Biochemist: How does a binder cover a surface where aromatic and aliphatic side chains lie among charged and polar ones? It has to bury the greasy groups without stranding those that need hydrogen bonds. The site in question is on a SWIM-type domain-containing protein from Thermofilaceae.

The target sequence is: MARARSEESRLAWALVRCALYGYCSDKLTEEHGDLLEALSELQASFPDKPAEWFYRATYRLLAGKVERVGNEHWLVKGLAELGDTYPWYNVWVSDGRYRCDCVFRAYGYVRRARICSHIATVMLYRRQLRLRA

The starting minibinder, 78 residues long, is: MSEEEFLRRLRKKLRELAEKIAKELGGRVVAGLLIILTEYYVFSLVIEDDKGMPYFYVFIIYGLDDIKLYFVTRFRLQ

The two are predicted to dock like this:
Amino acid sequence: MARARSEESRLAWALVRCALYGYCSDKLTEEHGDLLEALSELQASFPDKPAEWFYRATYRLLAGKVERVGNEHWLVKGLAELGDTYPWYNVWVSDGRYRCDCVFRAYGYVRRARICSHIATVMLYRRQLRLRA
Amino acid sequence: MSEEEFLRRLRKKLRELAEKIAKELGGRVVAGLLIILTEYYVFSLVIEDDKGMPYFYVFIIYGLDDIKLYFVTRFRLQ
């Protein structure tokens, strides 16, 4: 059974294994050094997040799209293969905290602060851009 | 004008906007969320048309008379 965007899924997992566990190849390091560094920085900031959280964020970045709308506001493309039911998600910063409207859409209101993979995607996106500047 | 008064007027305007769009589509407002940011506001809106087709709207708001549709897209059906 072929998975949609299987090339991006394999690459995303390879990047996560490299950044989190040190299973790296020379090709991966040469071609994706900035993203690997961004992943390592994110892991240092969120050491208790499971590998799947980093995988989903990396996959969203590779196979999807992040659009910066403003200084503290991004749109993250929904990907049906990751269980998204909406075409885009708002991610923003308020009072120094990342928010995403995915929790609101699922429960009708924000029940508790949760750092979802949509937020993780924005965090990776921003770190990668900073490293490439 | 105080920020509380501004937001009250804005929410009223956005409710009216949402109902106008729903009426034009022959449908209903499913969900609306006002996001408050430092430099502007965001109104995220989902409306179903008369056939139950959901539409996702994002409005960027700089003031009571400066509400801009950033984009709209249909979703769910293939």
């Amino acid at each position: 059974m072929a998975r949609a965007r299987s090339e991006e899924s394999r690459l995303a997992w390879a990047l996560v294994r490299c950044a989190l566990y040190g299973y790296c190849s020379d090709k991966l390091t040469e071609e994706h050094g900035d993203l690997l560094e961004a992943l390592s920085e994110l892991q240092a900031s969120f050491p208790d997040k499971p590998a799947e959280w980093f995988y989903r964020a990396t996959y969203r970045l590779l196979a999807g799209k992040v659009e910066r709308v403003g200084n503290e506001h991004w749109l993250v493309k929904g990907l049906a293969e990751l269980g998204d039911t909406y075409p885009w998600y708002n991610v923003w910063v308020s009072d120094g905290r990342y928010r995403c409207d995915c929790v609101f859409r699922a429960y009708g209101y924000v029940r508790r602060a949760r750092i979802c993979s949509h937020i993780a995607t924005v965090m990776l996106y921003r770190r990668q851009l900073r490293l490439r500047a | 004008m105080s920020e509380e008064e501004f937001l009250r007027r804005l929410r009223k305007k956005l409710r009216e906007l949402a109902e106008k769009i729903a009426k034009e589509l022959g449908g209903r407002v499913v969900a609306g969320l006002l996001i408050i940011l430092t430099e502007y506001y965001v109104f995220s809106l989902v409306i179903e048309d008369d056939k139950g087709m959901p539409y996702f709207y994002v409005f960027i708001i700089y003031g009571l008379d400066d509400i801009k549709l950033y984009f709209v897209t249909r979703f769910r059906l293939q």

Structural biologist: The binder meets that surface with four strands and their adjoining loops. The structures and the effect of each mutation are all inferred from computer predictions, not measured. Each mutant is made from, and compared with, the best design so far, the incumbent.

Biochemist: What does I35V do, in the binder's first strand?

Structural biologist: Predicted affinity falls steeply. Isoleucine rests against the target's N90 and W92, whereas the valine mutant cannot be placed reliably on the target. Valine is just one carbon smaller, which suggests that the extra reach matters here.

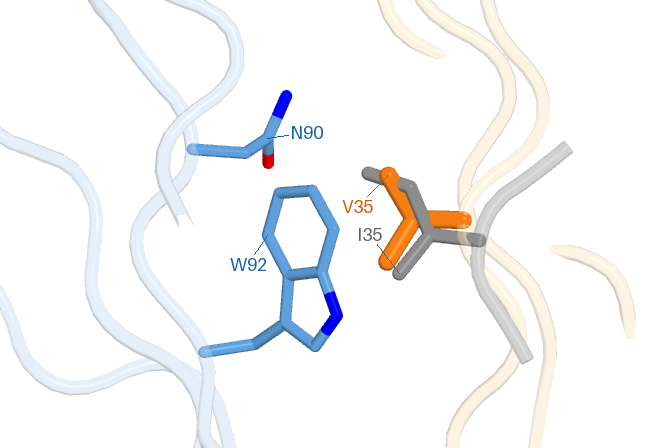
The binder's I35V beside target N90 and W92, with the old side chain gray, the new one orange and target residues blue. Dashes in these pictures mark polar contacts in a single prediction; a bond that most other predictions lack is treated as absent in the text.

Biochemist: And E39D, in the loop after that strand?

Structural biologist: The predicted effect is negative. Glutamate hydrogen-bonds to the target's N71, which aspartate only grazes. The charge is the same, so the shorter side chain is the likely cause. A new contact between binder L77 and target T85 does not make up for it.

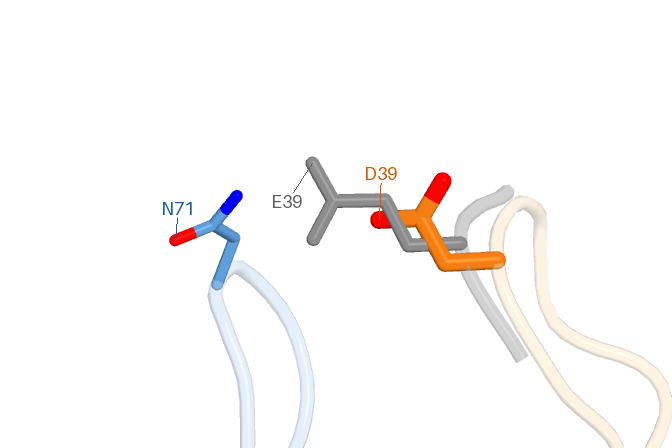
The binder's E39D with target N71.

Biochemist: What about V58G, in the third strand?

Structural biologist: It is predicted to diminish binding greatly. Valine only brushes target L75, and glycine only brushes target W88. Elsewhere, binder Y40 gains a hydrogen bond to the backbone of target V69, but binder Y40 and V46 lose their packing against target H73 and Y86, and binder S44 loses its bond to target R105. Valine favors strands and glycine is flexible, so V58 may steady the sheet that presents those residues.

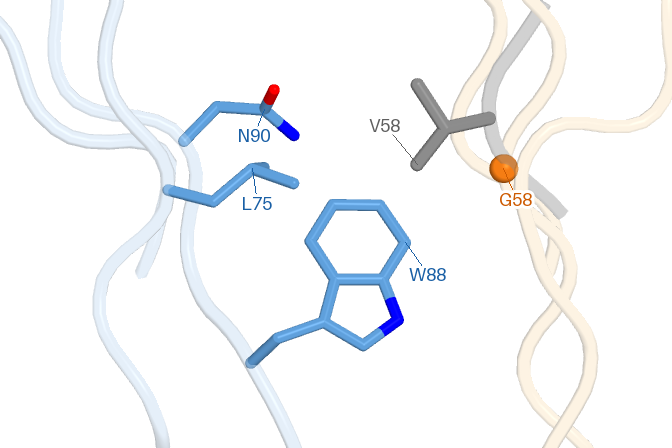
The binder's V58G with target L75, W88 and N90.

Biochemist: How does I60E fare, along the same strand?

Structural biologist: Predicted affinity drops sharply. Isoleucine makes only glancing contact with target V69 and H73, yet with glutamate no dependable binding arrangement emerges. Perhaps a charge is costly in this partly nonpolar setting, though the contacts alone cannot settle that.

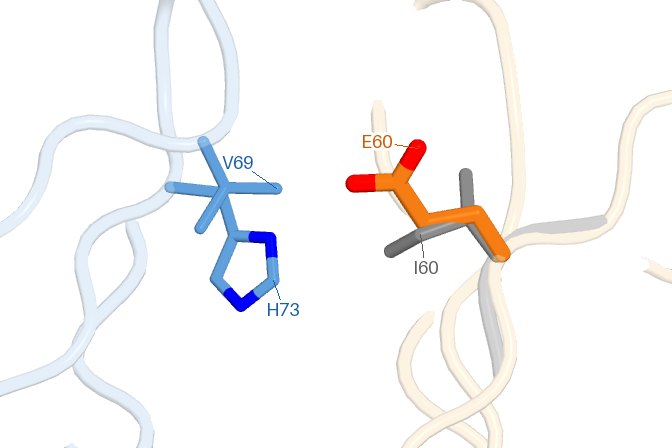
The binder's I60E, laid onto the earlier design's pose, with target V69 and H73.

Biochemist: And F56Y, also in the third strand?

Structural biologist: This is predicted to boost binding, and the mutant becomes the incumbent. Phenylalanine lies against target Y86, P87, W88 and R105. Tyrosine keeps that packing apart from W88 and hydrogen-bonds to target N90 and R105, while binder S44 gives up its bonds to both. Binder V30 and E48 also pick up contacts with target Y107. The added hydroxyl seems to suit a spot where polar groups border a nonpolar patch.

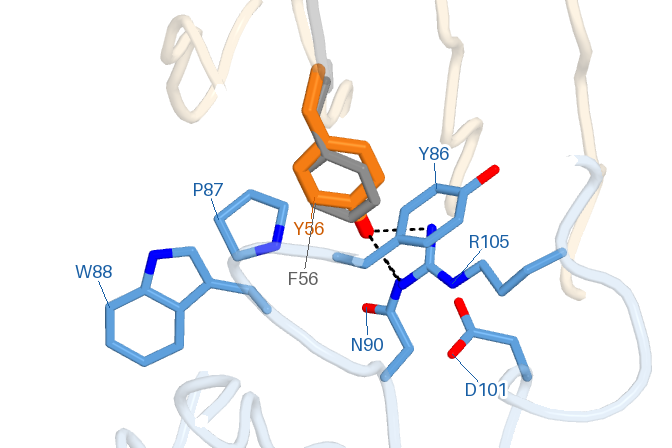
The binder's F56Y with target Y86, P87, W88, N90, D101 and R105.

Biochemist: With Y56 in place, what does E48R do in the second strand?

Structural biologist: It is expected to reduce affinity. Glutamate hydrogen-bonds to target Y107, while arginine finds no lasting partner, and binder V30 loses Y107 too. Either those losses or the charge reversal itself could contribute.

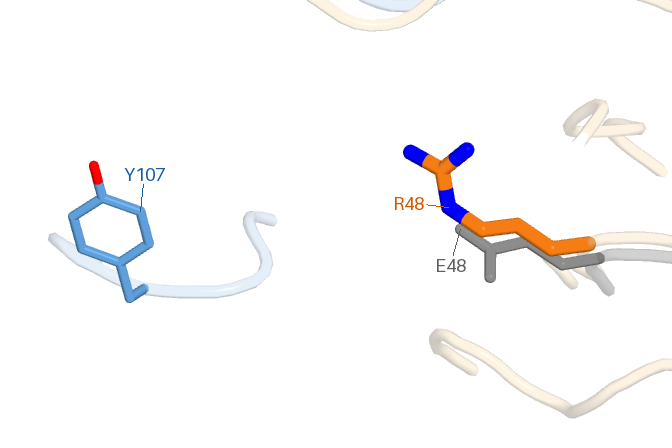
The binder's E48R with target Y107.

Biochemist: Back in the third strand, what about Y56P?

Structural biologist: Predicted affinity falls. Proline still sits against target Y86 and P87, but loses the packing with R105 and the hydrogen bonds to N90 and R105. Binder T38 and S44 gain bonds to target E72 and D101, while some other contacts with target Y86 and Y107 lapse. Proline apparently replaces part of tyrosine's nonpolar surface and none of its polar chemistry.

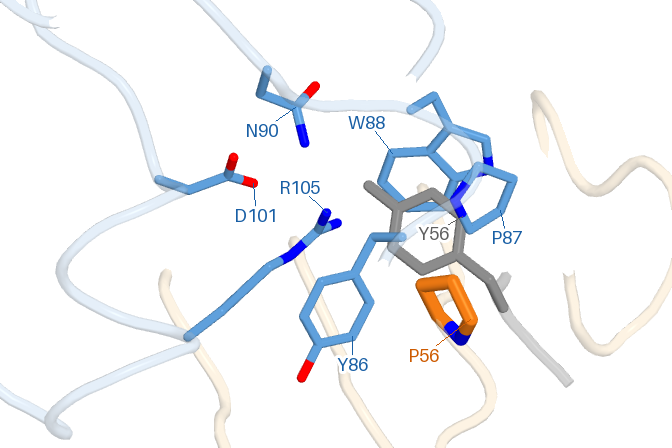
The binder's Y56P with target Y86, P87, W88, N90, D101 and R105.

Biochemist: And F75P, in the loop after the fourth strand?

Structural biologist: The predicted effect is strongly negative. Phenylalanine covers target Y86, P87 and Y107, whereas proline hardly reaches T85 and P87. Binder V30, V46 and E48 also lose contacts with those target tyrosines, despite gains elsewhere. The phenyl ring probably helps hold this end of the interface together.

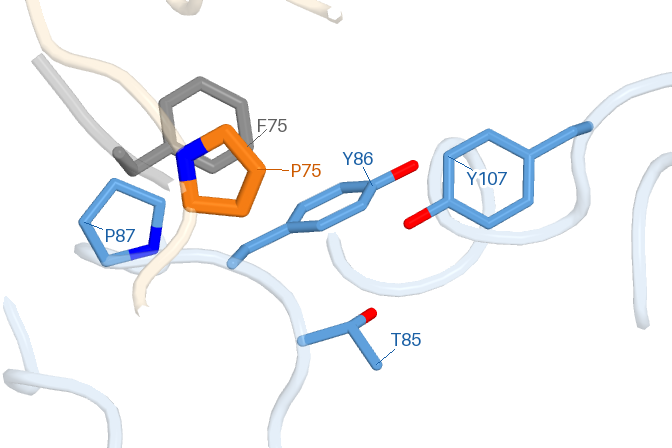
The binder's F75P with target T85, Y86, P87 and Y107.

Biochemist: What happens with L37Q, in the loop between the first two strands?

Structural biologist: A large loss of affinity is predicted. Leucine nestles against target H73 and W92, and the glutamine mutant has no trustworthy placement. A polar amide is presumably a poor substitute for hydrocarbon against those rings.

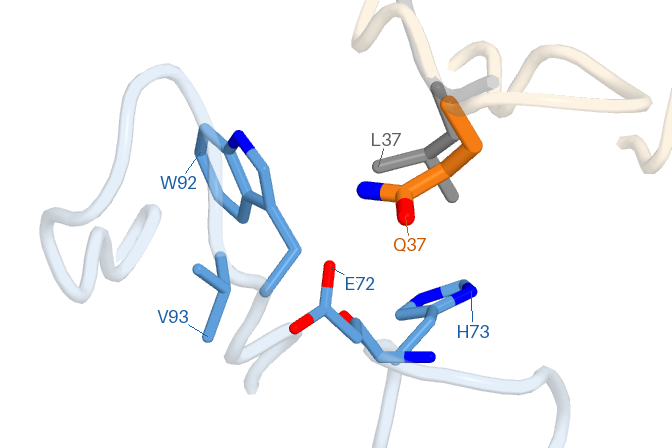
The binder's L37Q with target E72, H73, W92 and V93.

Biochemist: How about F75W, back in the last loop?

Structural biologist: That is predicted to diminish binding. Tryptophan keeps target Y86 and P87 but loses Y107, as do binder V30 and E48. Binder Y56 also comes off target Y86, although binder S44 regains its bond to target R105. An aromatic ring seems to serve better than proline, but the bulkier one may disturb its neighbors.

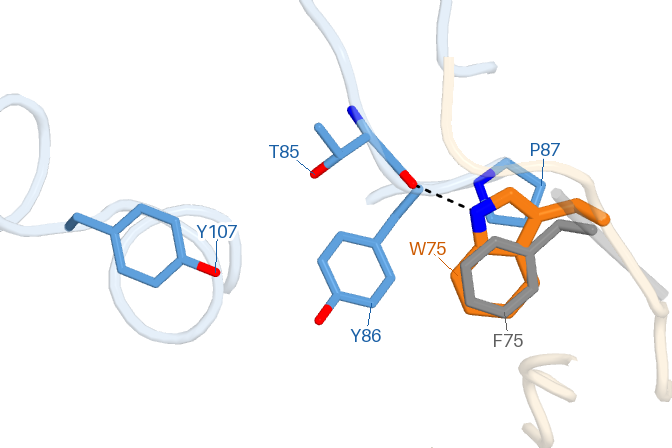
The binder's F75W with target T85, Y86, P87 and Y107.

Biochemist: And V30L, in the first strand?

Structural biologist: Predicted affinity is about the same, so the incumbent stays. Valine's packing against target Y107 goes, leucine makes no persistent contact, and binder E48 loses its bond to Y107. Those contacts therefore look dispensable, and their loss alone probably does not explain E48R.

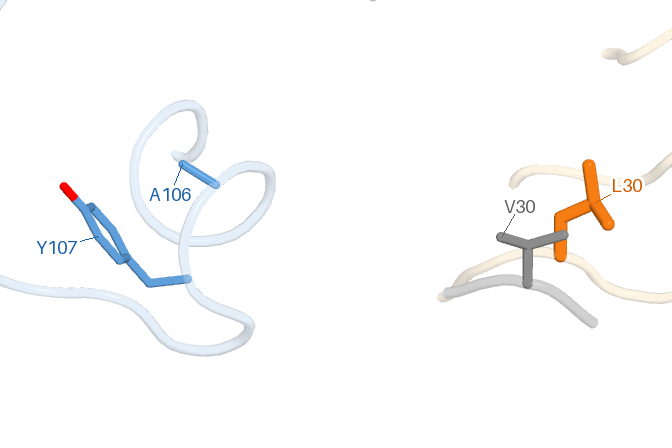
The binder's V30L with target A106 and Y107.

Biochemist: What does S44A do, in the second strand?

Structural biologist: The predicted effect is neutral, and serine is retained. In the incumbent it only skims target N90 and D101, and alanine similarly skims N90 and R105. The bond from binder E48 to target Y107 again disappears. With Y56 in the binder, the serine hydroxyl seems to add little.

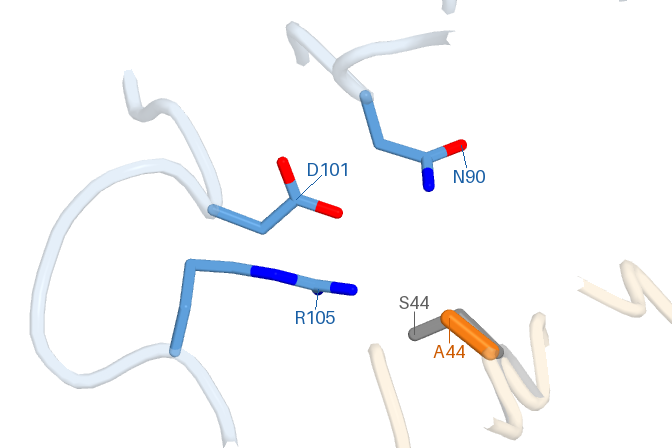
The binder's S44A with target N90, D101 and R105.

Biochemist: What about Y56H, in the third strand?

Structural biologist: Predicted affinity falls a long way. Histidine holds only target P87, losing Y86 and the bonds to N90 and R105. Binder V46 also leaves target Y86, among other shifts. The smaller ring may be unable to span both the nonpolar patch and the polar partners, though the contacts do not fully explain why it fares worse than proline.

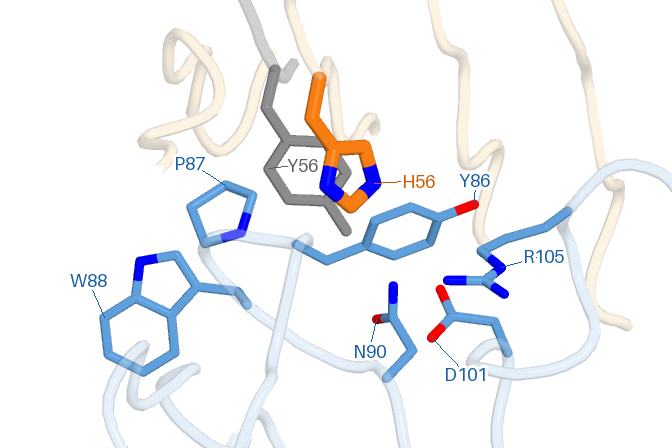
The binder's Y56H with target Y86, P87, W88, N90, D101 and R105.

Biochemist: And L37N, in the loop after the first strand?

Structural biologist: It is expected to reduce affinity severely. Asparagine scarcely meets target H73 and W92, where leucine fits closely, and binder V30 and E48 lose target Y107. Both amides are costly here, which points to a need for nonpolar bulk.

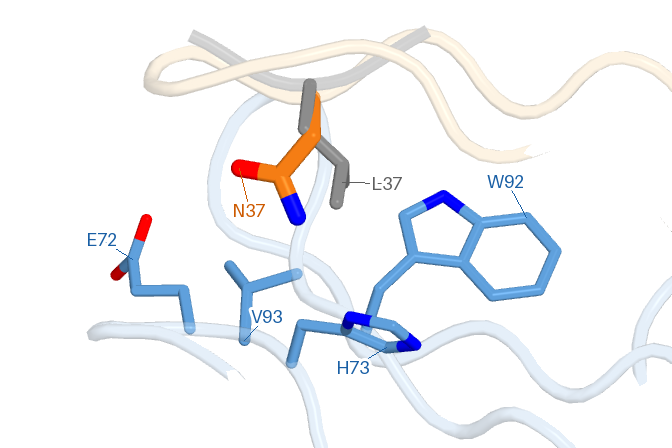
The binder's L37N with target E72, H73, W92 and V93.

Biochemist: How does F71R fare, in the fourth strand?

Structural biologist: Predicted affinity rises, making this mutant the incumbent. Phenylalanine contacts target L75 and W88. Arginine gives up L75, stays against W88 and forms a salt bridge with target E67, while binder T73 gains a hydrogen bond to W88. Arginine plausibly fits because its long side chain can lie along the ring while delivering a positive charge to the carboxylate.

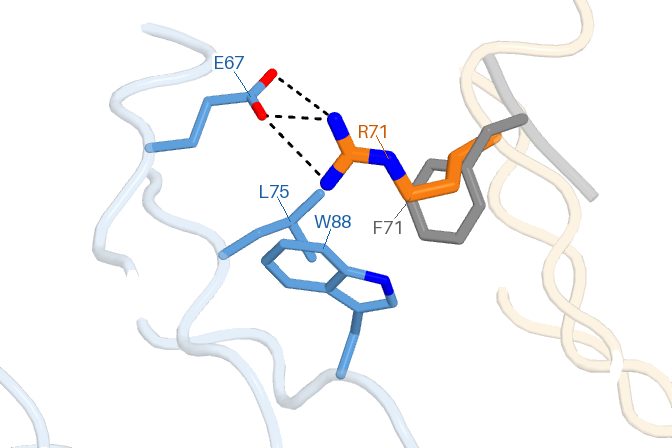
The binder's F71R with target E67, L75 and W88.

Biochemist: Then what does R71G do at that position?

Structural biologist: The predicted effect is large and negative. The salt bridge to target E67 vanishes, and glycine makes only faint contact with target W88. Binder Y56 and T73 lose their bonds to target N90 and W88, and new contacts with those residues from binder S44 and V58 do not compensate. Losing both charge and packing is the likely reason, and glycine may loosen the strand too.

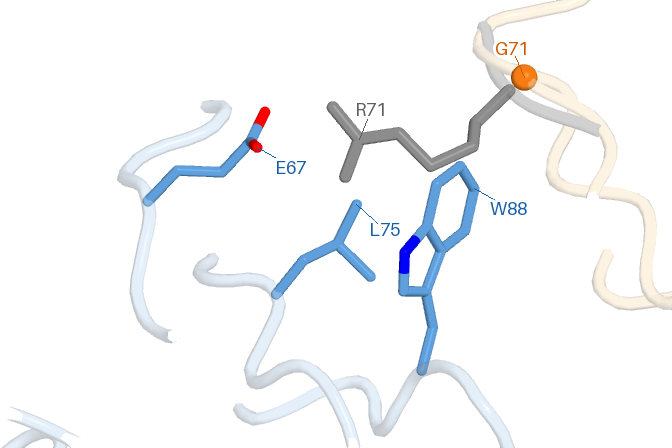
The binder's R71G with target E67, L75 and W88.

Biochemist: And T38S, in the loop between the first two strands?

Structural biologist: Predicted binding is essentially unchanged, and threonine stays. Neither residue keeps up a contact with the target, so the missing methyl group probably has little to do at the interface.

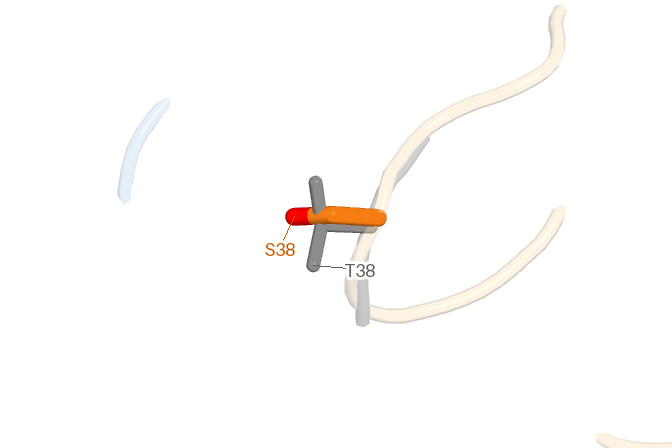
The binder's T38S, with no target residue close enough to be drawn.

Biochemist: What about Q78N, at the binder's C-terminus?

Structural biologist: Predicted affinity holds about level, so the mutation is not carried forward. Glutamine leans on target A80, whereas asparagine hydrogen-bonds to the backbone of target D84. That looks like an even exchange.

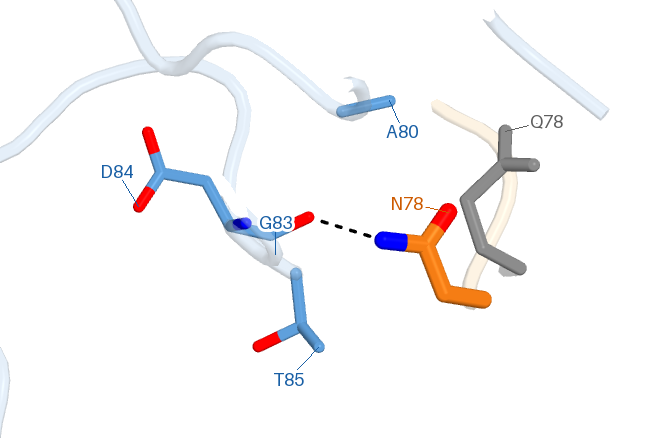
The binder's Q78N with target A80, G83, D84 and T85.

Biochemist: Which design comes out best overall?

Structural biologist: The one carrying F56Y and F71R. It is predicted to bind far better than the starting design, and its interface is modelled with confidence. In that complex, binder Y56 lies against target Y86, P87 and W88 and hydrogen-bonds to N90 and D101, so its polar partners vary somewhat between models.

Its sequence is: MSEEEFLRRLRKKLRELAEKIAKELGGRVVAGLLIILTEYYVFSLVIEDDKGMPYYYVFIIYGLDDIKLYRVTRFRLQ

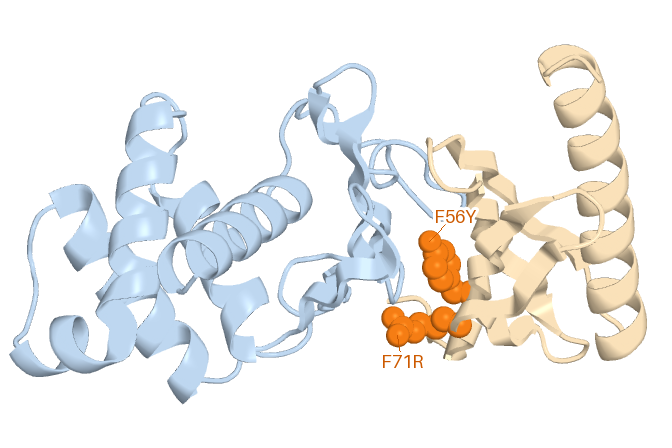
The whole final complex, with the target pale blue, the binder pale orange and the side chains that differ from the start, Y56 and R71, as orange spheres.

Biochemist: So what does this target want from a binder?

Structural biologist: The predictions favor closely fitted nonpolar side chains against the target's rings: binder I35 at target W92, binder L37 at target H73 and W92, and binder F75 at target Y86, P87 and Y107. Where polar groups adjoin the rings, they favor side chains that both pack and bond. That means tyrosine at binder position 56, reaching target N90, and arginine at 71, spanning target W88 and E67. At binder position 39, they prefer glutamate's length for reaching target N71. Binder Y40 and Y70 also pack and hydrogen-bond, though no mutant tests them.

The predictions argue against shortening binder residues 35 or 39, amides at 37, histidine or proline at 56, proline or tryptophan at 75, and arginine at 48. They also disfavor glycine at 58 or 71 and glutamate at 60, so even strand residues with little target contact, such as V58 and I60, deserve care. The conservative changes at binder positions 30, 38, 44 and 78 appear tolerated, with no predicted gain.